How does a small helical protein grip a surface where opposite charges sit side by side? On this glycerophosphoryl diester phosphodiesterase from Bacteroidota, the site mixed arginines and lysines with acidic residues, much of it on loops studded with prolines and aromatic rings. A binder side chain reaching for one partner could easily end up beside an unwelcome neighbor.

The target sequence: MRTKKQLSLAVVALAACTAFTACKTTRSARQTAADPTVFKVGHRGTRGLMPENTIPAMYKGLEVGANTIEFDIHITKDGQVMVYHDASFTPSYTTMPDGKNIPPAERSKYTFYQMNYSDIRSFIIGEKPYPAFPEQQRMRSYAPLLSEMIDSVEAYTKQHHLPPAYYLLEIKSSEKTDGKEQPAPEEYIERMMAVKQLKQLGNRLYVQSFDPRPLQVMHRKYPSIKLGFLTSDKKHTFEQHLEQLGFTPYFYNPAYEMVTPELVKKCHDRHITIVPWTVQTVDEMKKLRSMGVDGIISDYPNKFHEAGL

The starting design, a 73-residue minibinder: MSRFEEMLDLYERFLAKTENDENFEEYMEDFLALLSRYVDLRYDDDNGDTGIAEEDYEDAFDDIIAYLEQFLQ

Predicted starting complex, target first:
């Protein structure tokens, strides 16, 4: 038979467990950072309307119909985390600080992993005409720090009474370029997660990559962060991609041409959210939604409303 | 017209505009660097390099177009 002391301790322990569980549940519900019902994702912010991966592009996406901003990151020589798609400045939409064009033949001289951020910050983005996006507004912008982009977007949505933004961060890496264009996965994740603004986002942060290796590090070290596997690989099956990854991701982010009703069913049978890229027209958005995709990544988030998202 | 046919038309017009320019060799070196980047990305993707996304070589193609068009404005 248990003593009165043992029984009293068990009752106190049970009450503490129930109070702790209820407190956690209540706090989670009150933050209201539930995943979007439909992911309305602005690609590189809003590449169709504003210079890509810039703070203005993030604002614009959220104003015109995105609930989620997608962007790419790189690590600089001095260990800063910046926002930009390629590992080096793109001559077609970047201008040097002195106003000259970057010669395409000299592009490798402007690799971010070989540059200090103070020099990167001085380059001009968005001033040049870019024929692929004829509706893009030209302006003098720059490649921001990740910390600056997050702080700016959080202040913007608060000041303008917009819903809090969701963030879909892409890690750019490849085994072929380890040590040349980015650090190896363990160091990459260490430097990325040192950015305190990422931790402040809580469950409004998603992380995706084409490279399974940094996702595997993230899954091990940060199991509460929802992860996405990006792919345009038509040579392997969905099942083979999951085997390569080694765990069940929150997202499967295929190129939109890969999407079939069968693929959507396979994802949903495993409770995987499927959000394809890069979908540019209302008709394509409607077609993909009719197949049951959970969201759309677009350069034109201004088209989401017309598409019925 | 295919994207490649459009690019070839722009290239011929670029040549007509620039072939007697004192900087023509520089312009051609830059064009060839852009083309080489696109070709390398396509080749690596065709050979199953998992580090290459379709958007990478589509972006590289868009960069060729932007380069050629700057001479025609």
């Amino acid at each position: 038979m248990r003593t009165k002391k043992q029984l009293s301790l068990a009752v106190v322990a049970l009450a503490a467990c129930t109070a702790f569980t209820a407190c956690k549940t209540t706090r989670s519900a009150r933050q209201t950072a539930a995943d979007p019902t439909v992911f309305k994702v602005g690609h590189r912010g809003t590449r169709g309307l504003m210079p890509e991966n810039t703070i203005p592009a993030m604002y614009k996406g959220l104003e015109v119909g995105a609930n989620t901003i997608e962007f790419d990151i790189h690590i600089t020589k001095d260990g800063q985390v910046m926002v930009y798609h390629d590992a080096s400045f793109t001559p077609s939409y970047t201008t040097m600080p002195d106003g000259k064009n970057i010669p395409p033949a000299e592009r490798s001289k402007y690799t971010f992993y070989q540059m200090n951020y103070s020099d990167i910050r001085s380059f001009i983005i968005g001033e040049k005409p870019y024929p692929a996006f004829p509706e893009q507004q030209r302006m003098r912008s720059y490649a921001p720090l990740l910390s600056e982009m997050i702080d700016s977007v959080e202040a913007y949505t608060k000041q303008h009474h917009l819903p809090p933004a969701y963030y879909l961060l892409e890690i750019k890496s490849s085994e072929k370029t380890d040590g040349k264009e980015q650090p190896a996965p363990e160091e990459y994740i260490e430097r990325m997660m040192a950015v305190k603004q990422l931790k402040q986002l809580g469950n409004r942060l998603y992380v995706q990559s084409f490279d399974p290796r940094p996702l595997q590090v993230m899954h091990r070290k940060y199991p509460s962060i929802k992860l996405g596997f990006l792919t345009s690989d038509k040579k392997h099956t969905f099942e083979q991609h999951l085997e390569q990854l080694g765990f069940t991701p929150y997202f499967y982010n295929p190129a939109y041409e890969m999407v079939t009703p069968e693929l959507v069913k396979k994802c949903h049978d495993r409770h995987i959210t499927i959000v394809p890229w890069t979908v540019q027209t209302v008709d394509e958005m409607k077609k993909l939604r009719s197949m049951g995709v959970d969201g759309i990544i677009s350069d034109y988030p201004n088209k989401f409303h017309e598409a019925g998202l | 017209m295919s994207r490649f046919e459009e690019m070839l038309d722009l290239y011929e017009r670029f040549l007509a505009k620039t072939e007697n320019d004192e900087n023509f060799e520089e312009y051609m070196e830059d064009f060839l660097a852009l083309l080489s980047r696109y070709v390398d990305l396509r080749y690596d993707d065709d050979n199953g390099d998992t580090g290459i996304a379709e958007e990478d070589y589509e972006d590289a193609f868009d960069d060729i177009i932007a380069y050629l068009e700057q001479f025609l404005q």

All structures and outcomes here were computed, so they are plausible predictions that no experiment has checked.

The binder met the target with its second and third helices and the loop between them. A script chose the edits, and each variant was compared with the parent sequence, meaning the best design up to that point. Edited positions always belong to the binder.

The first variant was Ala33Ser/Asp63Lys. Ala33, in helix 2, rested against the target's Pro104 and Ala105. Asp63, in helix 3, hydrogen-bonded to the target's Ser92 and Tyr130, although it lay near the like-charged Asp86. The variant was far inferior by the score, and the model could not place it reliably. Lysine cannot accept hydrogen bonds as aspartate does, and serine makes a nonpolar contact more polar, so either edit may have been responsible.

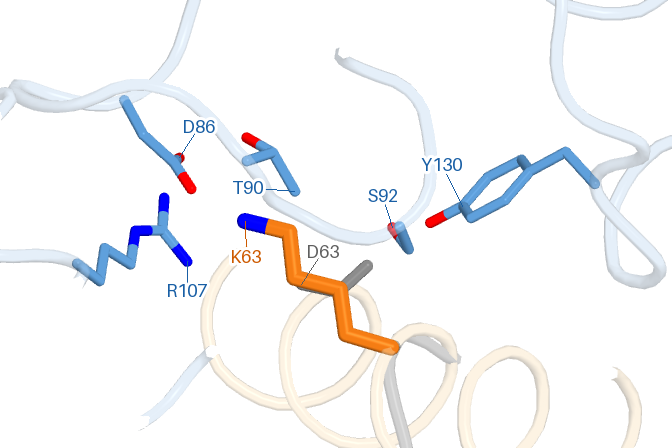
Asp63Lys overlaid on the parent's pose near the target's Asp86, Ser92 and Tyr130, with the old side chain gray, the new one orange and target residues blue. These views use one predicted model apiece and draw its polar contacts as dashes; the text counts only contacts that most of the models share.

Asp30Met/Asp63Thr changed the same aspartate along with Asp30 in helix 2, which touched the target's Pro104 and hydrogen-bonded to the backbone of Ala105. By the score, this pair was also far inferior. No dependable pose emerged, perhaps because two hydrogen-bonding carboxylates disappeared at once.

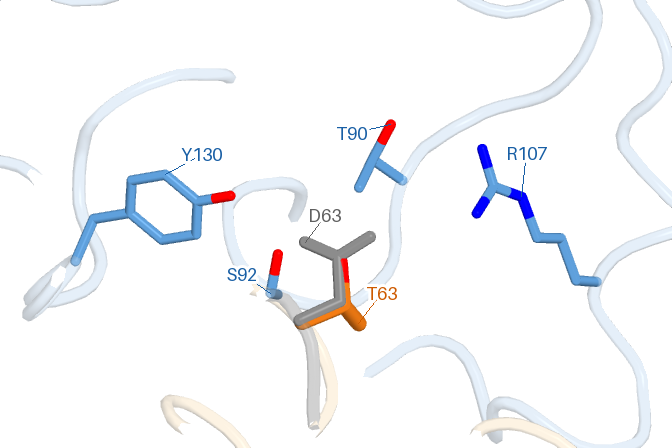
Asp63Thr overlaid on the parent's pose, with the target's Thr90, Ser92, Arg107 and Tyr130.

Glu54Tyr/Gln70Glu edited both ends of helix 3. Glu54 made a backbone hydrogen bond to the target's Ser232 but sat close to its Glu257, while Gln70 only grazed Asn101. The result was superior by the score and became the parent sequence. Tyr54 kept the backbone bond, lay against Ser232, Ala255 and Trp277, and hydrogen-bonded to Glu257. Glu70 formed a salt bridge with Lys128. Elsewhere, the binder's Glu55 gained a salt bridge to Arg47 and lost a hydrogen bond to His85. Relief of the repulsion at position 54 plausibly helped, though the two edits could not be judged separately.

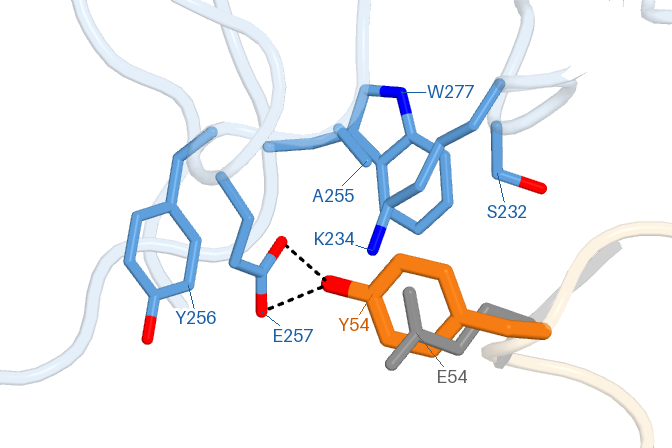
Glu54Tyr among the target's Ser232, Ala255, Glu257 and Trp277.

Asp49Val altered a loop residue that had only brushed the target's Ser174 and Lys176. This variant proved superior by the score and was carried forward. Val49 packed against Lys176, and the binder's Thr50 gained a backbone hydrogen bond to Ser174. A lysine has a long hydrocarbon stem beneath its charge, and valine probably made use of it while helping the loop settle.

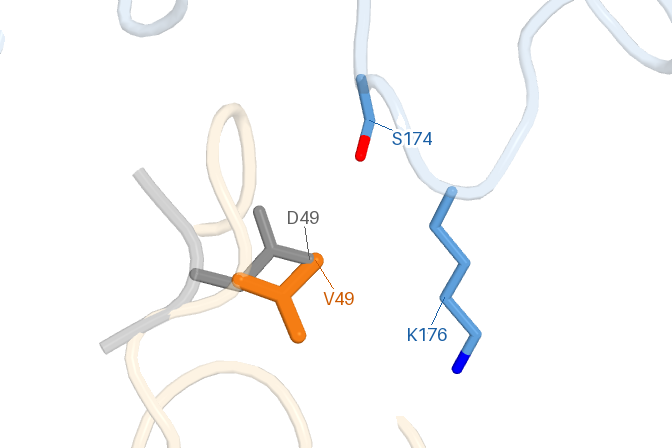
Asp49Val beside the target's Ser174 and Lys176.

Next came Asp56Ser/Glu69Asp, both in helix 3. Asp56 lay near the target's Asp86 and by now formed a salt bridge with Lys172, while Glu69 leaned on Pro131. The score rated the variant far inferior, and its position on the target was uncertain. Losing the salt bridge was a likely cause, but the shorter aspartate at 69 also offered less carbon to lay against the proline.

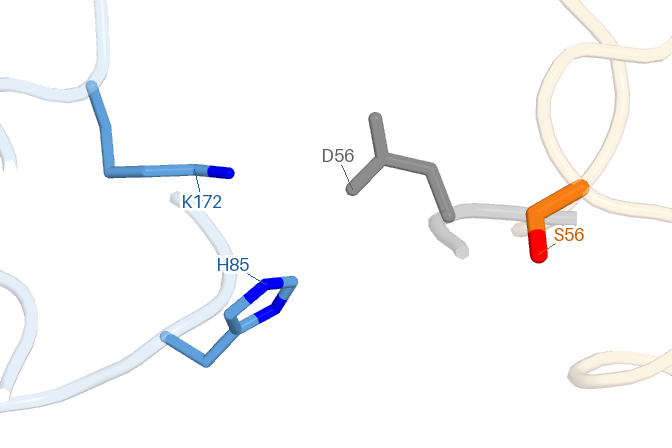
Asp56Ser overlaid on the parent's pose, near the target's His85 and Lys172.

Asp62Asn/Glu70Leu removed two charges from helix 3, where Asp62 touched the target's Ala132 and Glu70 paired with Lys128. The variant was about level by the score, so the parent sequence stayed. Asn62 kept the Ala132 contact, Leu70 found no lasting partner, and the binder's Ala33 picked up contact with Pro104. The Lys128 salt bridge therefore seemed dispensable, unless the other changes offset its loss.

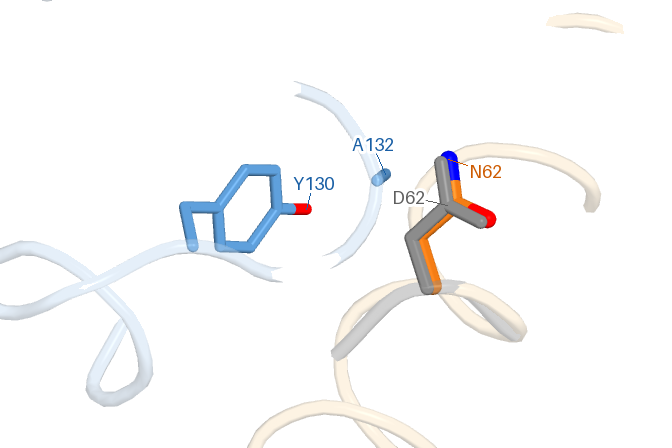
Asp62Asn next to the target's Tyr130 and Ala132.

In Asp30Glu/Gly51Lys, the first edit lengthened the side chain that lay on the target's Pro103 and Pro104 and bonded to the Ala105 backbone. The second replaced a loop glycine that skimmed Ser173, Phe210 and Asp211. Together they were far inferior by the score. Glu30 retained only the Pro104 contact, and Lys51 reached Pro212. The binder's Asp44 and Val49 stopped packing on Lys176, and Thr50 lost its bond to Ser174. The loop may have needed glycine's flexibility, although the missing Ala105 bond could also have mattered.

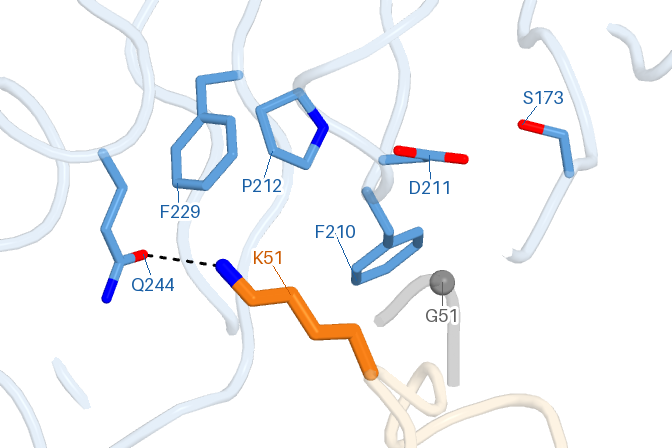
Gly51Lys with the target's Ser173, Phe210, Asp211 and Pro212.

Ala53Tyr put an aromatic ring where a loop methyl group had rested on the target's Phe210. This single edit made the design far inferior by the score. The model found no convincing pose, which suggested that the space beside Phe210 was too tight for a ring.

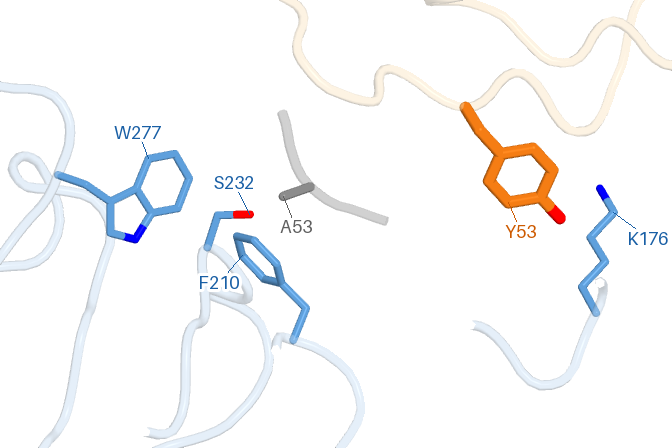
Ala53Tyr overlaid on the parent's pose, among the target's Lys176, Phe210, Ser232 and Trp277.

Ile65Val trimmed a helix 3 residue that had no persistent contact with the target. The score was essentially unchanged, and the edit was not kept. Valine made no regular contact either, so the missing carbon presumably meant little to the interface.

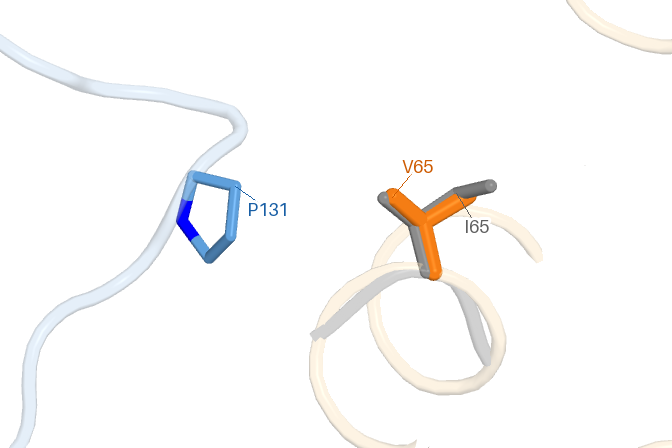
Ile65Val and the target's Pro131.

Tyr67Gln exchanged a helix 3 ring lying on the target's Pro104 for a flexible amide. By the score it was comparable to the parent sequence, which remained in place. Gln67 touched Pro91 and Ser92 instead, and the binder's Glu70 gained a hydrogen bond to Asn101. One set of contacts apparently substituted for the other.

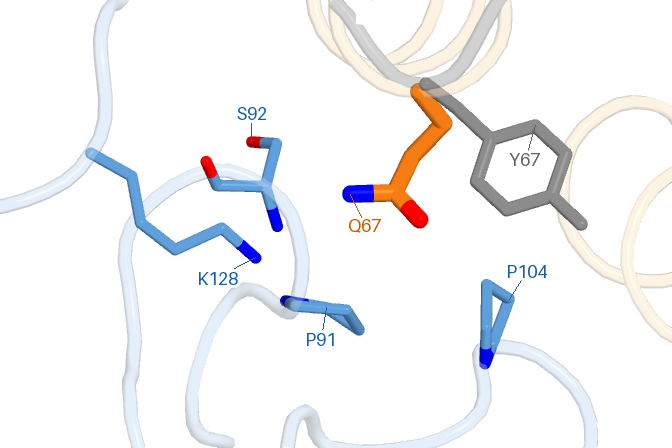
Tyr67Gln with the target's Pro91, Ser92, Pro104 and Lys128.

Tyr54Ser/Glu69Ile revisited two positions. Tyr54 contacted the target's Ser232, Ala255, Glu257 and Trp277, and Glu69 still sat on Pro131. The combination came out superior by the score and became the new parent sequence. Ser54 gave up the ring's contacts but kept the backbone bond to Ser232 and added another hydrogen bond to it. Ile69 packed on Pro131, the binder's Glu70 bonded to Asn101, and Glu55 lost its bond to His43. Isoleucine is a natural partner for a nonpolar proline ring, and position 54 may have needed freedom from negative charge more than bulk. Neither edit was tested alone.

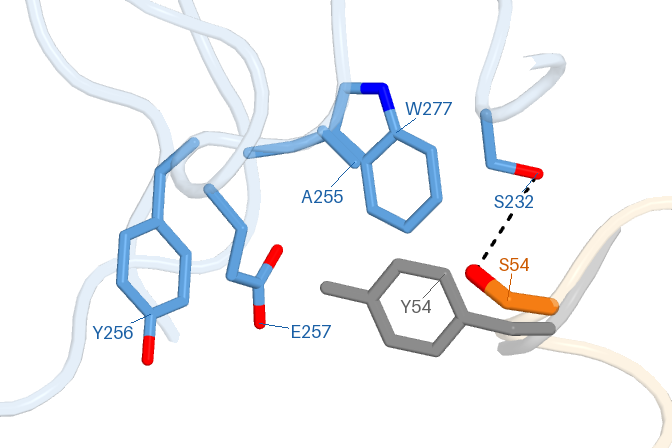
Tyr54Ser near the target's Ser232, Ala255, Glu257 and Trp277.

Glu58Arg reversed a charge in helix 3 at a position with no stable target contact. The variant was roughly equal by the score and was set aside. Arg58 did form a salt bridge with the target's Glu257, but such pairs often gain little when water competes for both charges, which may have been the case here.

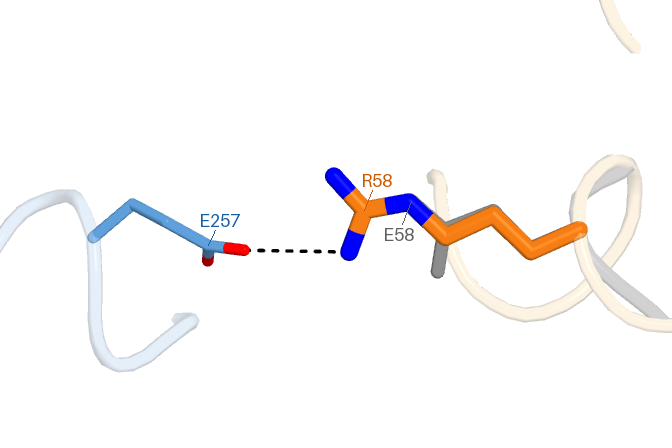
Glu58Arg and the target's Glu257.

Asp30Trp/Asp62Phe replaced two aspartates with aromatic residues. Asp30 held the target's Pro103, Pro104 and Ala105 backbone, and Asp62 touched Ala132. This variant was inferior by the score. Trp30 spread across Asn101 through Pro104 without the Ala105 bond, and Phe62 contacted Ala132 and Phe133. The binder's Glu55 gained packing on His85, but Tyr67 left Pro104, and Glu70 lost both Asn101 and Lys128. The added nonpolar contact seemed not to repay what had been displaced.

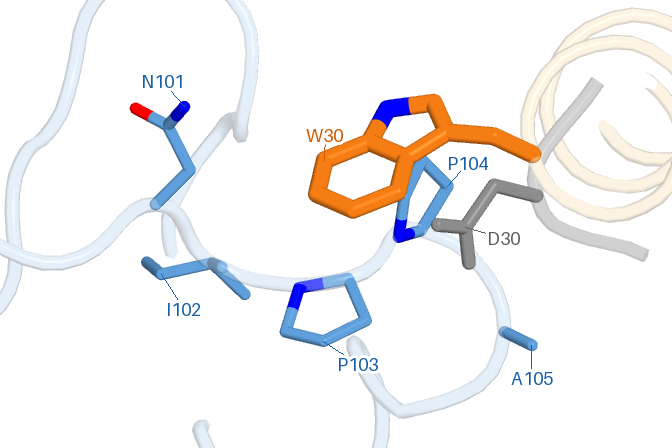
Asp30Trp along the target's Asn101 to Ala105.

Leu35Phe/Ala53Gly enlarged a helix 2 residue that had no consistent target contact and removed the methyl group resting on the target's Phe210. The score put it on a par with the parent sequence, and neither edit was kept. Phe35 found no partner, and Gly53 only brushed Phe210 and Ser232. The binder's Ser54 lost its extra bond to Ser232, while Glu55 regained His43. Position 53 appeared to tolerate shrinking much better than growing.

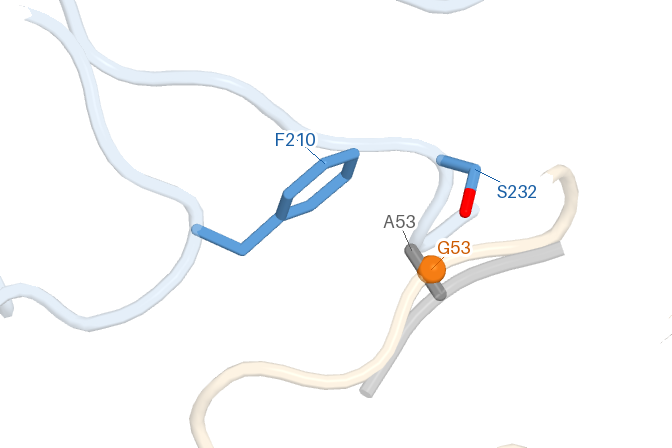
Ala53Gly beside the target's Phe210 and Ser232.

The best design overall carried Asp49Val/Glu54Ser/Glu69Ile/Gln70Glu relative to the start. It was far superior to the starting design by the score, and its interface was predicted with confidence.

The final sequence: MSRFEEMLDLYERFLAKTENDENFEEYMEDFLALLSRYVDLRYDDDNGVTGIASEDYEDAFDDIIAYLIEFLQ

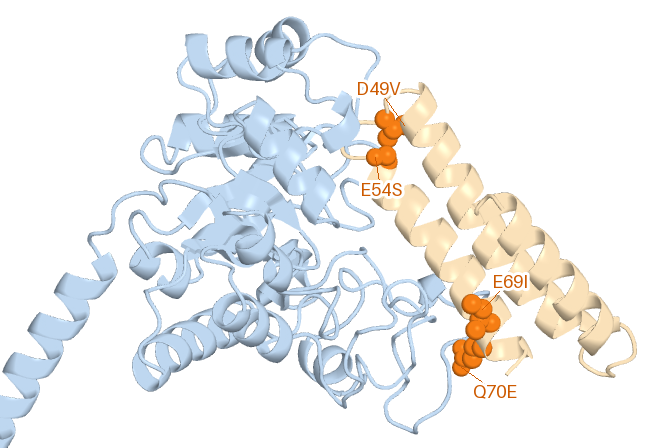
The whole final complex, with the target pale blue, the binder pale orange and the side chains that differ from the start as orange spheres.

The predictions favored a binder that met this target's basic residues with acids. In the final model, the binder's Glu55 paired with Arg44 and Lys172, Asp56 with Lys172, Asp59 with Arg44 and Arg47, and Asp44 with Lys176, while its Arg37 answered the target's Asp86. Of these binder residues, only Asp56 was edited, so the case for the rest came from their contacts. Aspartate also looked preferable at binder positions 30 and 63, bonding to the target's Ala105 backbone and to Ser92 and Tyr130. Every variant that replaced Asp30, Asp56 or Asp63 was inferior, though each carried a second edit.

Around that polar center, the predictions favored modest side chains: valine at binder position 49 against the target's Lys176, alanine or glycine at 53 near Phe210, an uncharged hydrogen-bonding residue at 54 by Ser232, and probably isoleucine at 69 on Pro131. Positions 58, 65, 67 and 70 looked forgiving. The model argued against a large ring at 53 and, less directly, against replacing Gly51, putting an acid at 54 beside the target's Glu257, or trading Asp30's hydrogen bond for bulk.